# Shaping a minibinder against the ribonuclease VapC

VapC is a bacterial ribonuclease, the toxin component of VapBC toxin-antitoxin systems. The site considered here is a largely helical surface where a hydrophobic patch lies beside acidic side chains.

Target sequence: MTGSSNFLLDTNIISALFKGEKTIADRIDNADEVYIPVIVLGELYYGARYSTNVQKNIDNINRLVQTYEVLNSNQETASIYGEIKASLRKKGKPIPENDIWIATIAKQYQLTLVTRDRHFNEIDALLTAKW

Starting minibinder, 80 residues: LSIKRKDLKGANSRVGESLFLFPMLLSAGVSLETALDFLASSIKRAKSSEQKEYLEEAYSKVEKNEDPSKYEKIFEKILQ

Modelled complex:
Amino acid sequence: MTGSSNFLLDTNIISALFKGEKTIADRIDNADEVYIPVIVLGELYYGARYSTNVQKNIDNINRLVQTYEVLNSNQETASIYGEIKASLRKKGKPIPENDIWIATIAKQYQLTLVTRDRHFNEIDALLTAKW
Amino acid sequence: LSIKRKDLKGANSRVGESLFLFPMLLSAGVSLETALDFLASSIKRAKSSEQKEYLEEAYSKVEKNEDPSKYEKIFEKILQ
């Protein structure tokens, strides 16, 4: 088997898990490695504060980060971010700021980004999967 | 699931991931039968006999227990 199943999860995938989509749970369980960018955690915590079940969602996030490794940003992240953002500007194809940071982590660590968001299609050489 | 000790085996880490996903599904409102199907699938995906044994123990304890609110505590004991 030549393909790697080392995944970086976008916010909409983790939200789907928290809503009980079993296929997402199966996909995560079958992966070799699963990582979460810290920017995604920020989005999840923000979403939890405005959800119907605030404490339940915060508890879910806290258990998630006890289970899966969270990837932080560093100087290399900032350098790659600058390259991606400049490329998107030259194309006239801006995407939301947080999406640029998420894609940057995926490229930095050579991970496949799992997302339901089409914005990532504008980023060259980014590996994506849709679950 | 609580923080695991450094001396836990790699199989225990993978079991911990599966045993996080199972109560997550239940908390989200899937049926116990659907959540047990997830564990059965996880047993089939197991990479080692040790991982398989831990997951089979979890399955057996869940199958015998009709109160899903207790599954996180059960799983903590399995992962010790």

The binder's first helix lays Phe20, Leu21, Met24 and Leu25 across a target surface that includes Leu17, Ala25, Ile28 and Tyr68. Its second helix brings Phe38 and Arg45 against the target's Asp26 and Asp29.

All structures and binding effects described here come from computation, not from measurement. Each variant is built on the running best and compared with it, and every replacement is in the binder.

## 1. Arg14Asp

Arg14Asp, in the first helix, sharply reduces predicted binding. The arginine donates hydrogen bonds to the target backbone at Asp29 and Ala31, whereas aspartate only grazes Asp29. The shorter side chain cannot supply those bonds, and its negative charge probably suits this acidic area poorly. The starting design remains the running best.

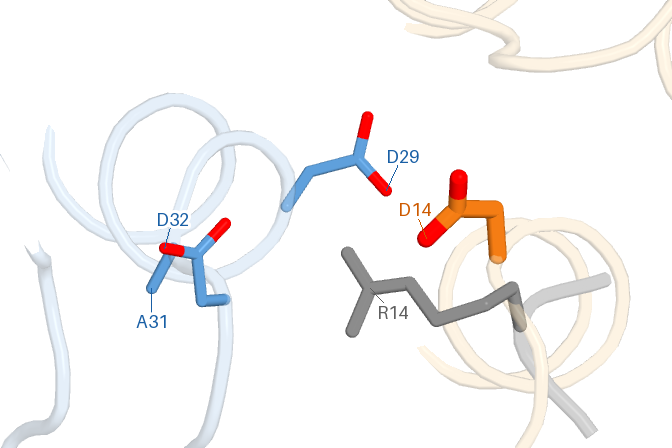
Arg14Asp, with the old side chain in gray, the new one in orange and target Asp29, Ala31 and Asp32 in blue. Dashes in these pictures mark polar contacts in a single prediction; some don't hold up in repeat predictions, and the text doesn't count them.

## 2. Leu21Gly and Leu25Ile

Combining Leu21Gly and Leu25Ile in the first helix is predicted to be strongly deleterious. Leu21 normally rests against target Leu17, Ala25, Ile28 and Asp29, and Leu25 against target Gly20 and Ala25. The variant cannot be placed reliably on the target. Glycine would remove packing and loosen the helix, but the two effects cannot be separated.

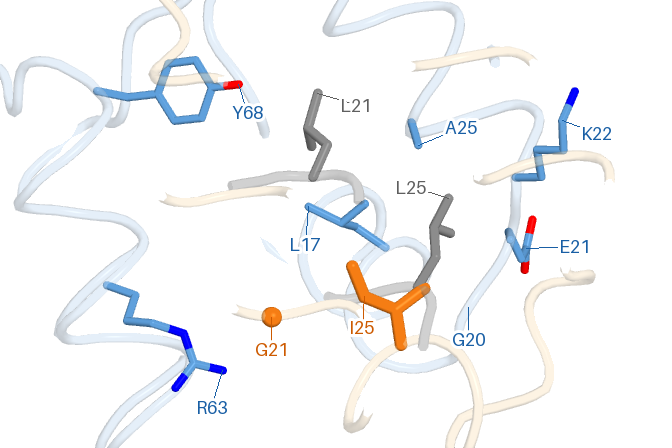
Leu21Gly and Leu25Ile, overlaid on the earlier design's pose near target Leu17, Gly20, Ala25 and Tyr68.

## 3. Arg5Val and Glu66Lys

With the loop replacements Arg5Val and Glu66Lys, predicted affinity is much higher. Arg5 has no lasting contact, but Val5 packs against target Thr67 and forms a backbone-to-backbone hydrogen bond with target Gln66. Next door, binder Lys6 now bonds to the backbone of target Val65 and Gln66.

Valine favors extended backbones, which may help this pairing. Binder position 66 has no stable contact before or after, though an indirect contribution remains possible. Both replacements are carried forward.

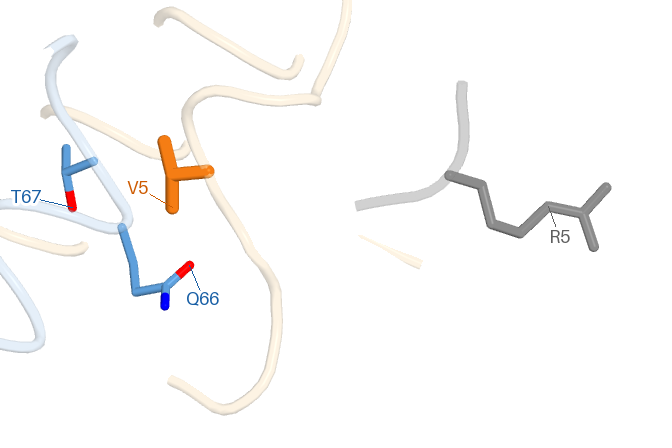
Arg5Val beside target Gln66 and Thr67, with the old binder superimposed on the new pose.

## 4. Lys4Arg and Arg45Lys

Predicted binding is reduced by Lys4Arg in the N-terminal loop together with Arg45Lys in the second helix. Position 4 goes from packing against target Gln66 to skimming it. Lys45 hydrogen-bonds to target Asn30 but gives up arginine's salt bridges to Asp26 and Asp29. Both swaps preserve charge, so side-chain reach and geometry seem to matter.

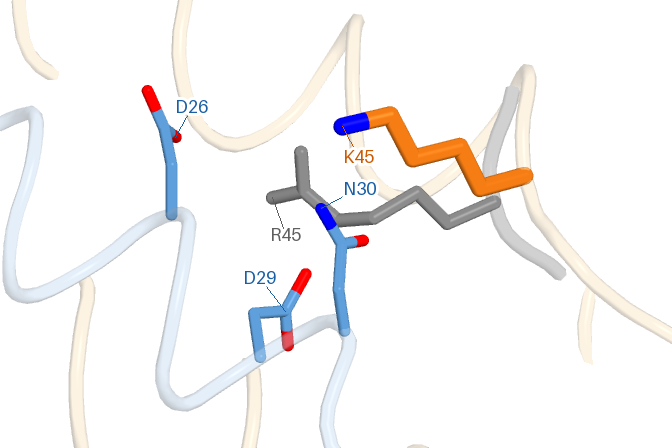
Arg45Lys next to target Asp26, Asp29 and Asn30.

## 5. Ser13Arg

The modelled interface improves with Ser13Arg in the first helix. Serine has no persistent partner, while the longer, positive arginine forms a salt bridge with target Glu33. Binder Arg14 also pairs with Glu33, releasing the target backbone at Asp29 and Ala31. Better charge pairing plausibly explains the gain, and Arg13 joins the running best.

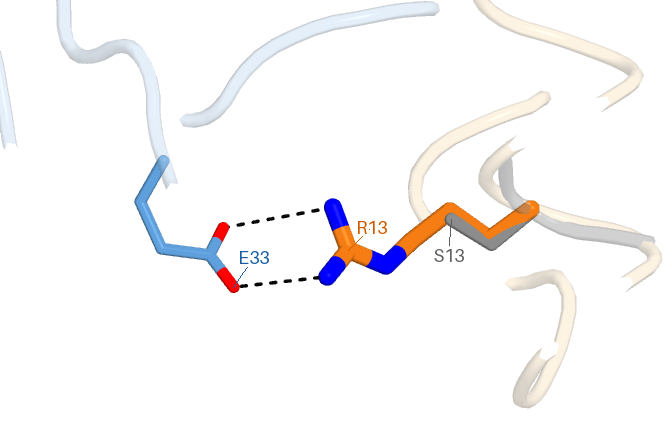
Ser13Arg and target Glu33.

## 6. Tyr54Lys

Tyr54Lys, in the third helix, leaves predicted binding essentially unchanged. Neither side chain keeps contact with the target, which may be why trading an aromatic ring for a charge matters so little. The running best retains tyrosine.

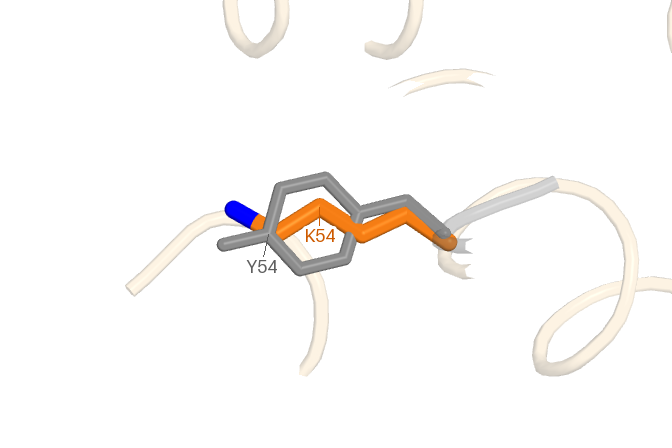
Tyr54Lys, with no target residue near enough to draw.

## 7. Val30Asn and Phe38Arg

Predicted affinity is far lower with Val30Asn in the loop after the first helix and Phe38Arg in the second helix. Binder position 30 trades packing against target Gly20 for a hydrogen bond to the backbone of target Phe18. Arg38 retains the ring's contacts with target Lys22 and Ala25 but loses Asp26 and Asp29, despite its complementary charge. Binder Arg14 also leaves target Glu33 for backbone bonds. Lost ring packing is a plausible cause, though neither replacement is tested alone.

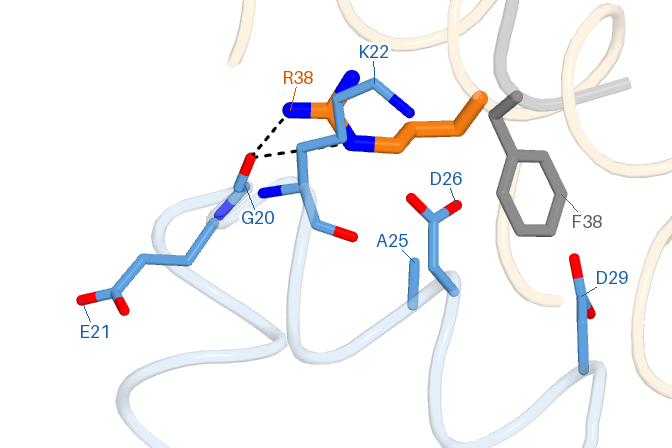
Phe38Arg among target Lys22, Ala25, Asp26 and Asp29.

## 8. Lys4Thr and Leu25Tyr

The modelled interface deteriorates markedly with Lys4Thr and Leu25Tyr. Threonine hardly reaches target Gln66, against which lysine packs, and neighboring binder Lys6 loses packing too. Tyr25 keeps target Gly20 but exchanges target Ala25 for Leu17. A loosened N-terminal loop, an oversized ring or both could be responsible.

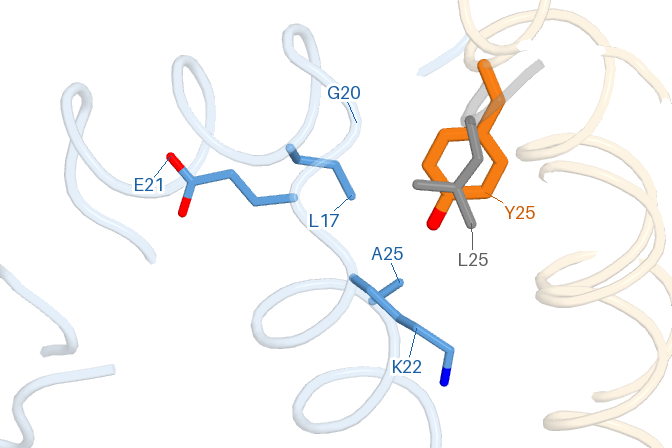
Leu25Tyr near target Leu17, Gly20 and Ala25.

## 9. Leu25Phe

On its own, Leu25Phe greatly reduces predicted binding. The ring keeps leucine's contacts with target Gly20 and Ala25 and adds Lys22, but binder Leu21 comes away from target Ile28 and Asp29. Binder Glu17 also ends up near the like-charged target Glu33. Extra bulk against small target residues may shift the helix, costing more than the added contact provides.

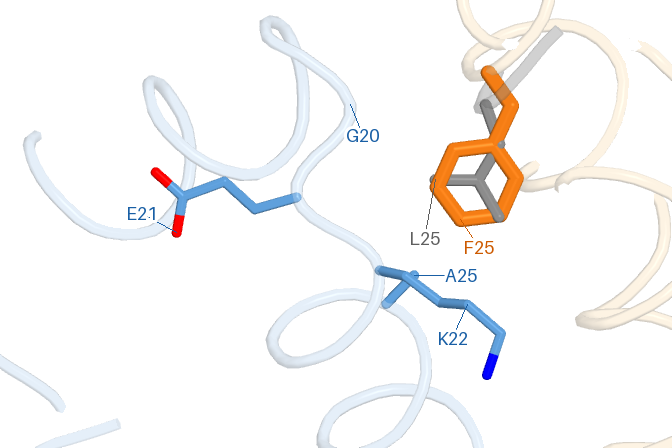
Leu25Phe against target Gly20, Glu21, Lys22 and Ala25.

## 10. Phe20Val and Leu25Asn

Together, Phe20Val and Leu25Asn in the first helix are predicted to be highly deleterious. Val20 still meets target Arg63 and Thr67 but lacks the ring's contacts with Leu64 and Tyr68. Polar Asn25 loses target Gly20 and only brushes target Ala25. Both replacements remove hydrophobic surface from the same helix face, which probably weakens its fit.

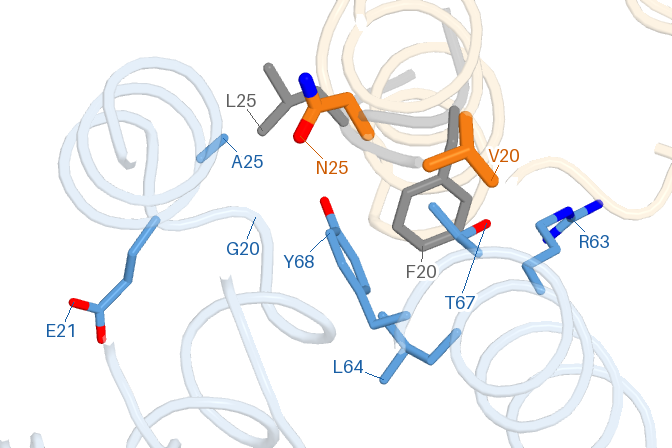
Phe20Val and Leu25Asn, with target residues including Gly20, Ala25, Arg63 and Thr67.

## 11. Phe20Ile

Phe20Ile is predicted to be roughly neutral. Like valine, isoleucine holds target Arg63 and Thr67 while losing Leu64 and Tyr68, and binder Met24 picks up contact with Leu64. The ring therefore seems dispensable, which points toward Leu25Asn as the larger problem in variant 10 without proving it. Phe20 stays in the running best.

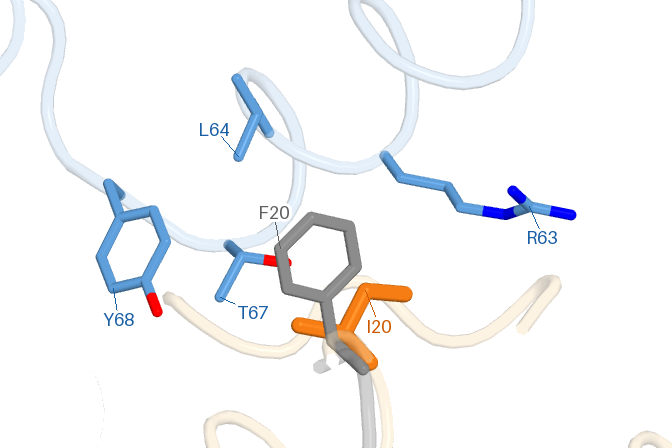
Phe20Ile beside target Arg63, Leu64, Thr67 and Tyr68.

## 12. Phe38Asn and Lys47Gln

Pairing Phe38Asn with Lys47Gln makes predicted affinity much lower. Asn38 hydrogen-bonds to target Asp26, in place of broad ring packing across target Lys22, Ala25, Asp26 and Asp29. In the loop after the second helix, uncharged Gln47 loses lysine's salt bridge to target Asp32. The new hydrogen bond apparently cannot offset the combined losses.

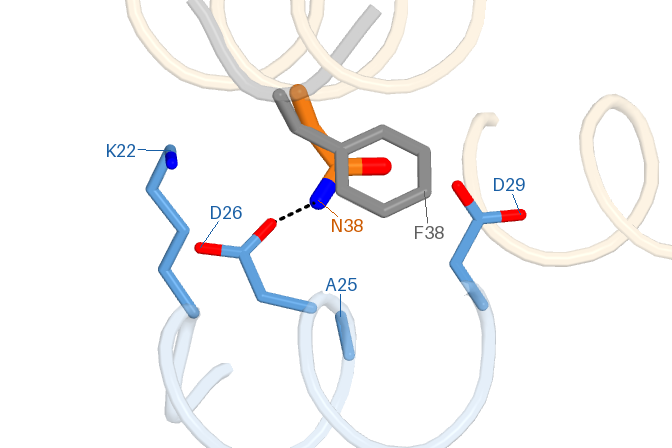
Phe38Asn facing target Lys22, Ala25, Asp26 and Asp29.

## 13. Leu21Pro

Predicted binding is reduced by Leu21Pro. Leucine reaches target Leu17, Ile28 and Asp29, whereas the compact proline rests only on target Ala25. Proline also lacks the backbone NH that a helix uses for hydrogen bonding, so distortion of the first helix may add to the lost packing.

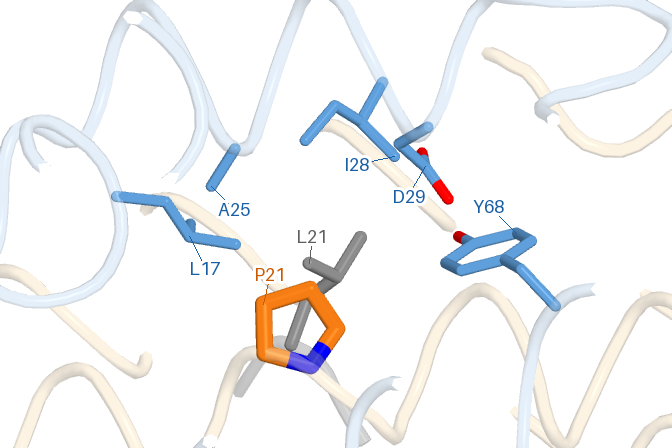
Leu21Pro near target Leu17, Ala25, Ile28 and Asp29.

## 14. Leu21Tyr

With Leu21Tyr, the modelled interface deteriorates severely. Tyrosine keeps target Leu17 and Ile28, loses Asp29, and adds Ala25 and a hydrogen bond to Tyr68. These local contacts do not explain the result by themselves. However, binder Leu25 loses target Ala25 and binder Lys6 loses packing against target Val65 and Glu69, suggesting that the ring fits at the expense of other positions.

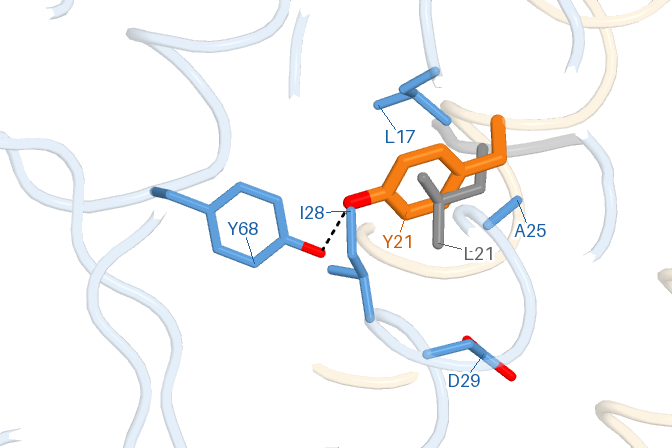
Leu21Tyr among target Leu17, Ala25, Ile28 and Tyr68.

## 15. Val30Gln

Val30Gln makes no appreciable difference to predicted affinity. Glutamine preserves valine's packing against target Gly20 and adds a hydrogen bond to its backbone. Such a bond may simply replace one made with water, leaving little net gain. The replacement is not carried forward.

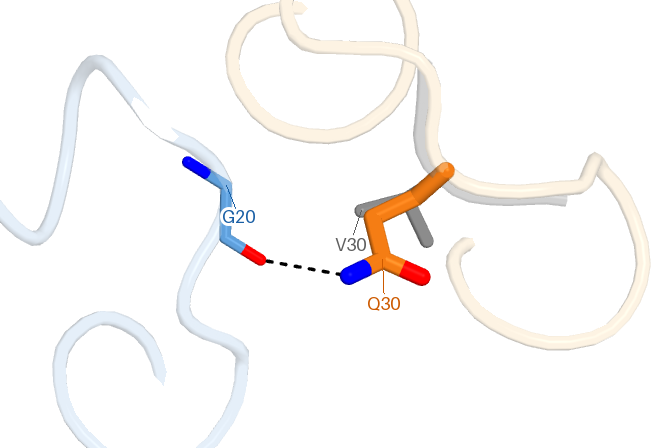
Val30Gln next to target Gly20.

## 16. Arg13Lys

Predicted binding is about the same with Arg13Lys. Lysine maintains the salt bridge to target Glu33, so this position appears to need a long, positive side chain more than arginine specifically. The running best keeps Arg13.

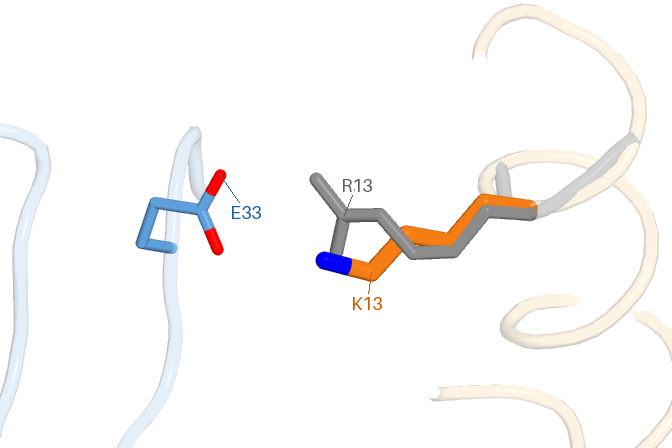
Arg13Lys opposite target Glu33.

## 17. Phe38Asn and Arg45Trp

The second-helix pair Phe38Asn and Arg45Trp lowers predicted affinity steeply. No dependable bound arrangement emerges, so the new contacts are unknown. The original residues both lie against target Asp26 and Asp29, and removing the Phe38 ring along with the Arg45 salt bridges may leave this helix with little grip.

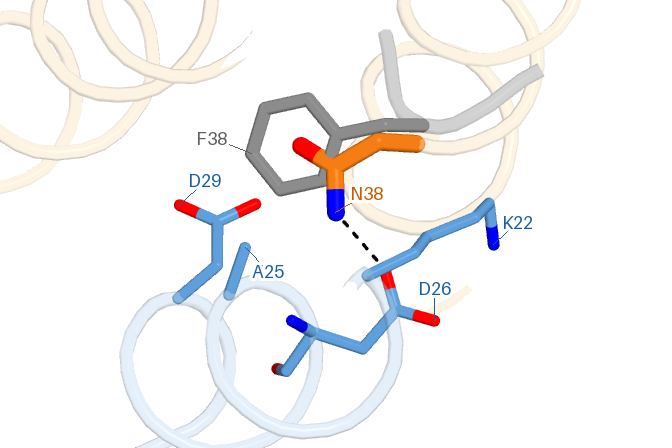
Phe38Asn, shown with target Lys22, Ala25, Asp26 and Asp29.

## 18. Pro23Leu

Pro23Leu, within the first helix, is predicted to be beneficial. Neither residue has a sustained target contact, and binder Thr34 even loses its packing against target Lys22, so contacts do not account for the gain. Leucine favors helices and restores a backbone NH, which may steady the helix carrying much of the interface. This variant becomes the running best.

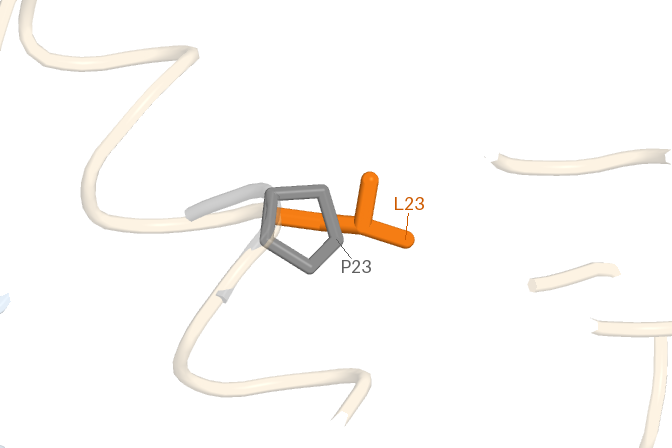
Pro23Leu, with no target residue within drawing range.

## 19. Phe20Thr

Phe20Thr leaves predicted binding effectively unchanged. Threonine retains only target Thr67, dropping Arg63, Leu64 and Tyr68, and binder Glu72 loses its salt bridge to target Arg63. As with isoleucine, the result suggests that the ring contributes less than its broad footprint implies. The running best stays as it is.

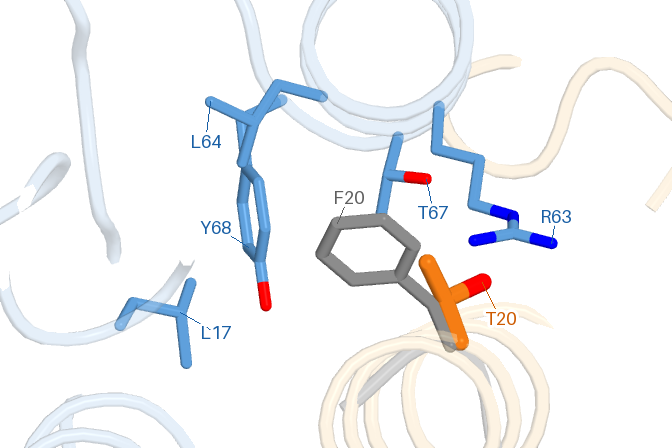
Phe20Thr alongside target Arg63, Leu64, Thr67 and Tyr68.

## The overall best

The best design is variant 18, which carries Arg5Val, Ser13Arg, Pro23Leu and Glu66Lys. Its predicted binding is greatly improved over the start, and its interface is modelled with confidence.

Final sequence: LSIKVKDLKGANRRVGESLFLFLMLLSAGVSLETALDFLASSIKRAKSSEQKEYLEEAYSKVEKNKDPSKYEKIFEKILQ

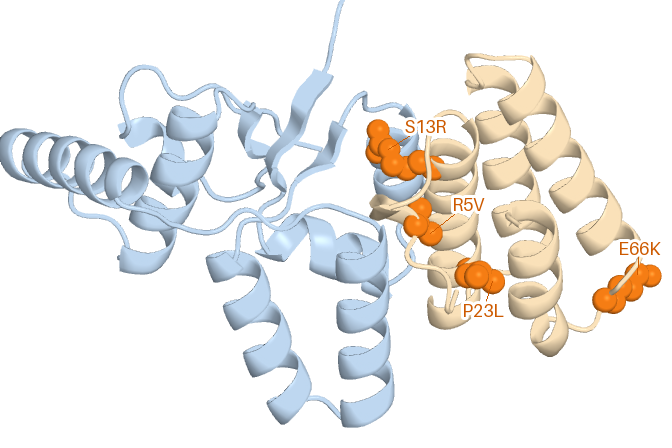
The whole final complex, with the target in pale blue, the binder in pale orange and side chains that differ from the start as orange spheres.

## What VapC wants from a binder

The predictions favor medium-sized aliphatic side chains at the center of the first helix: Leu21 against target Leu17 and Ile28, and Leu25 over target Gly20 and Ala25. The aromatic replacements tried at these positions fare much worse. Proline is best avoided in this helix, as leucine outperforms it at both 21 and 23.

Along the target's acidic edge, they favor long, positive side chains. Arginine or lysine at binder position 13 pairs with target Glu33, and arginine is strongly preferred to aspartate at 14. Binder Phe38 and Arg45 over target Asp26 and Asp29, and binder Lys47 beside target Asp32, also look worth keeping, although that evidence comes only from paired replacements. The same caution applies to binder Lys4 and Val5, in the loop that pairs with the target backbone around Gln66.

There is more freedom at binder position 20, which accepts isoleucine or threonine, at 30, which accepts glutamine, and at 54, which accepts lysine. Overall, the predictions favor a snug hydrophobic center flanked by complementary charge, and disfavor added bulk that gains a local contact while disturbing others.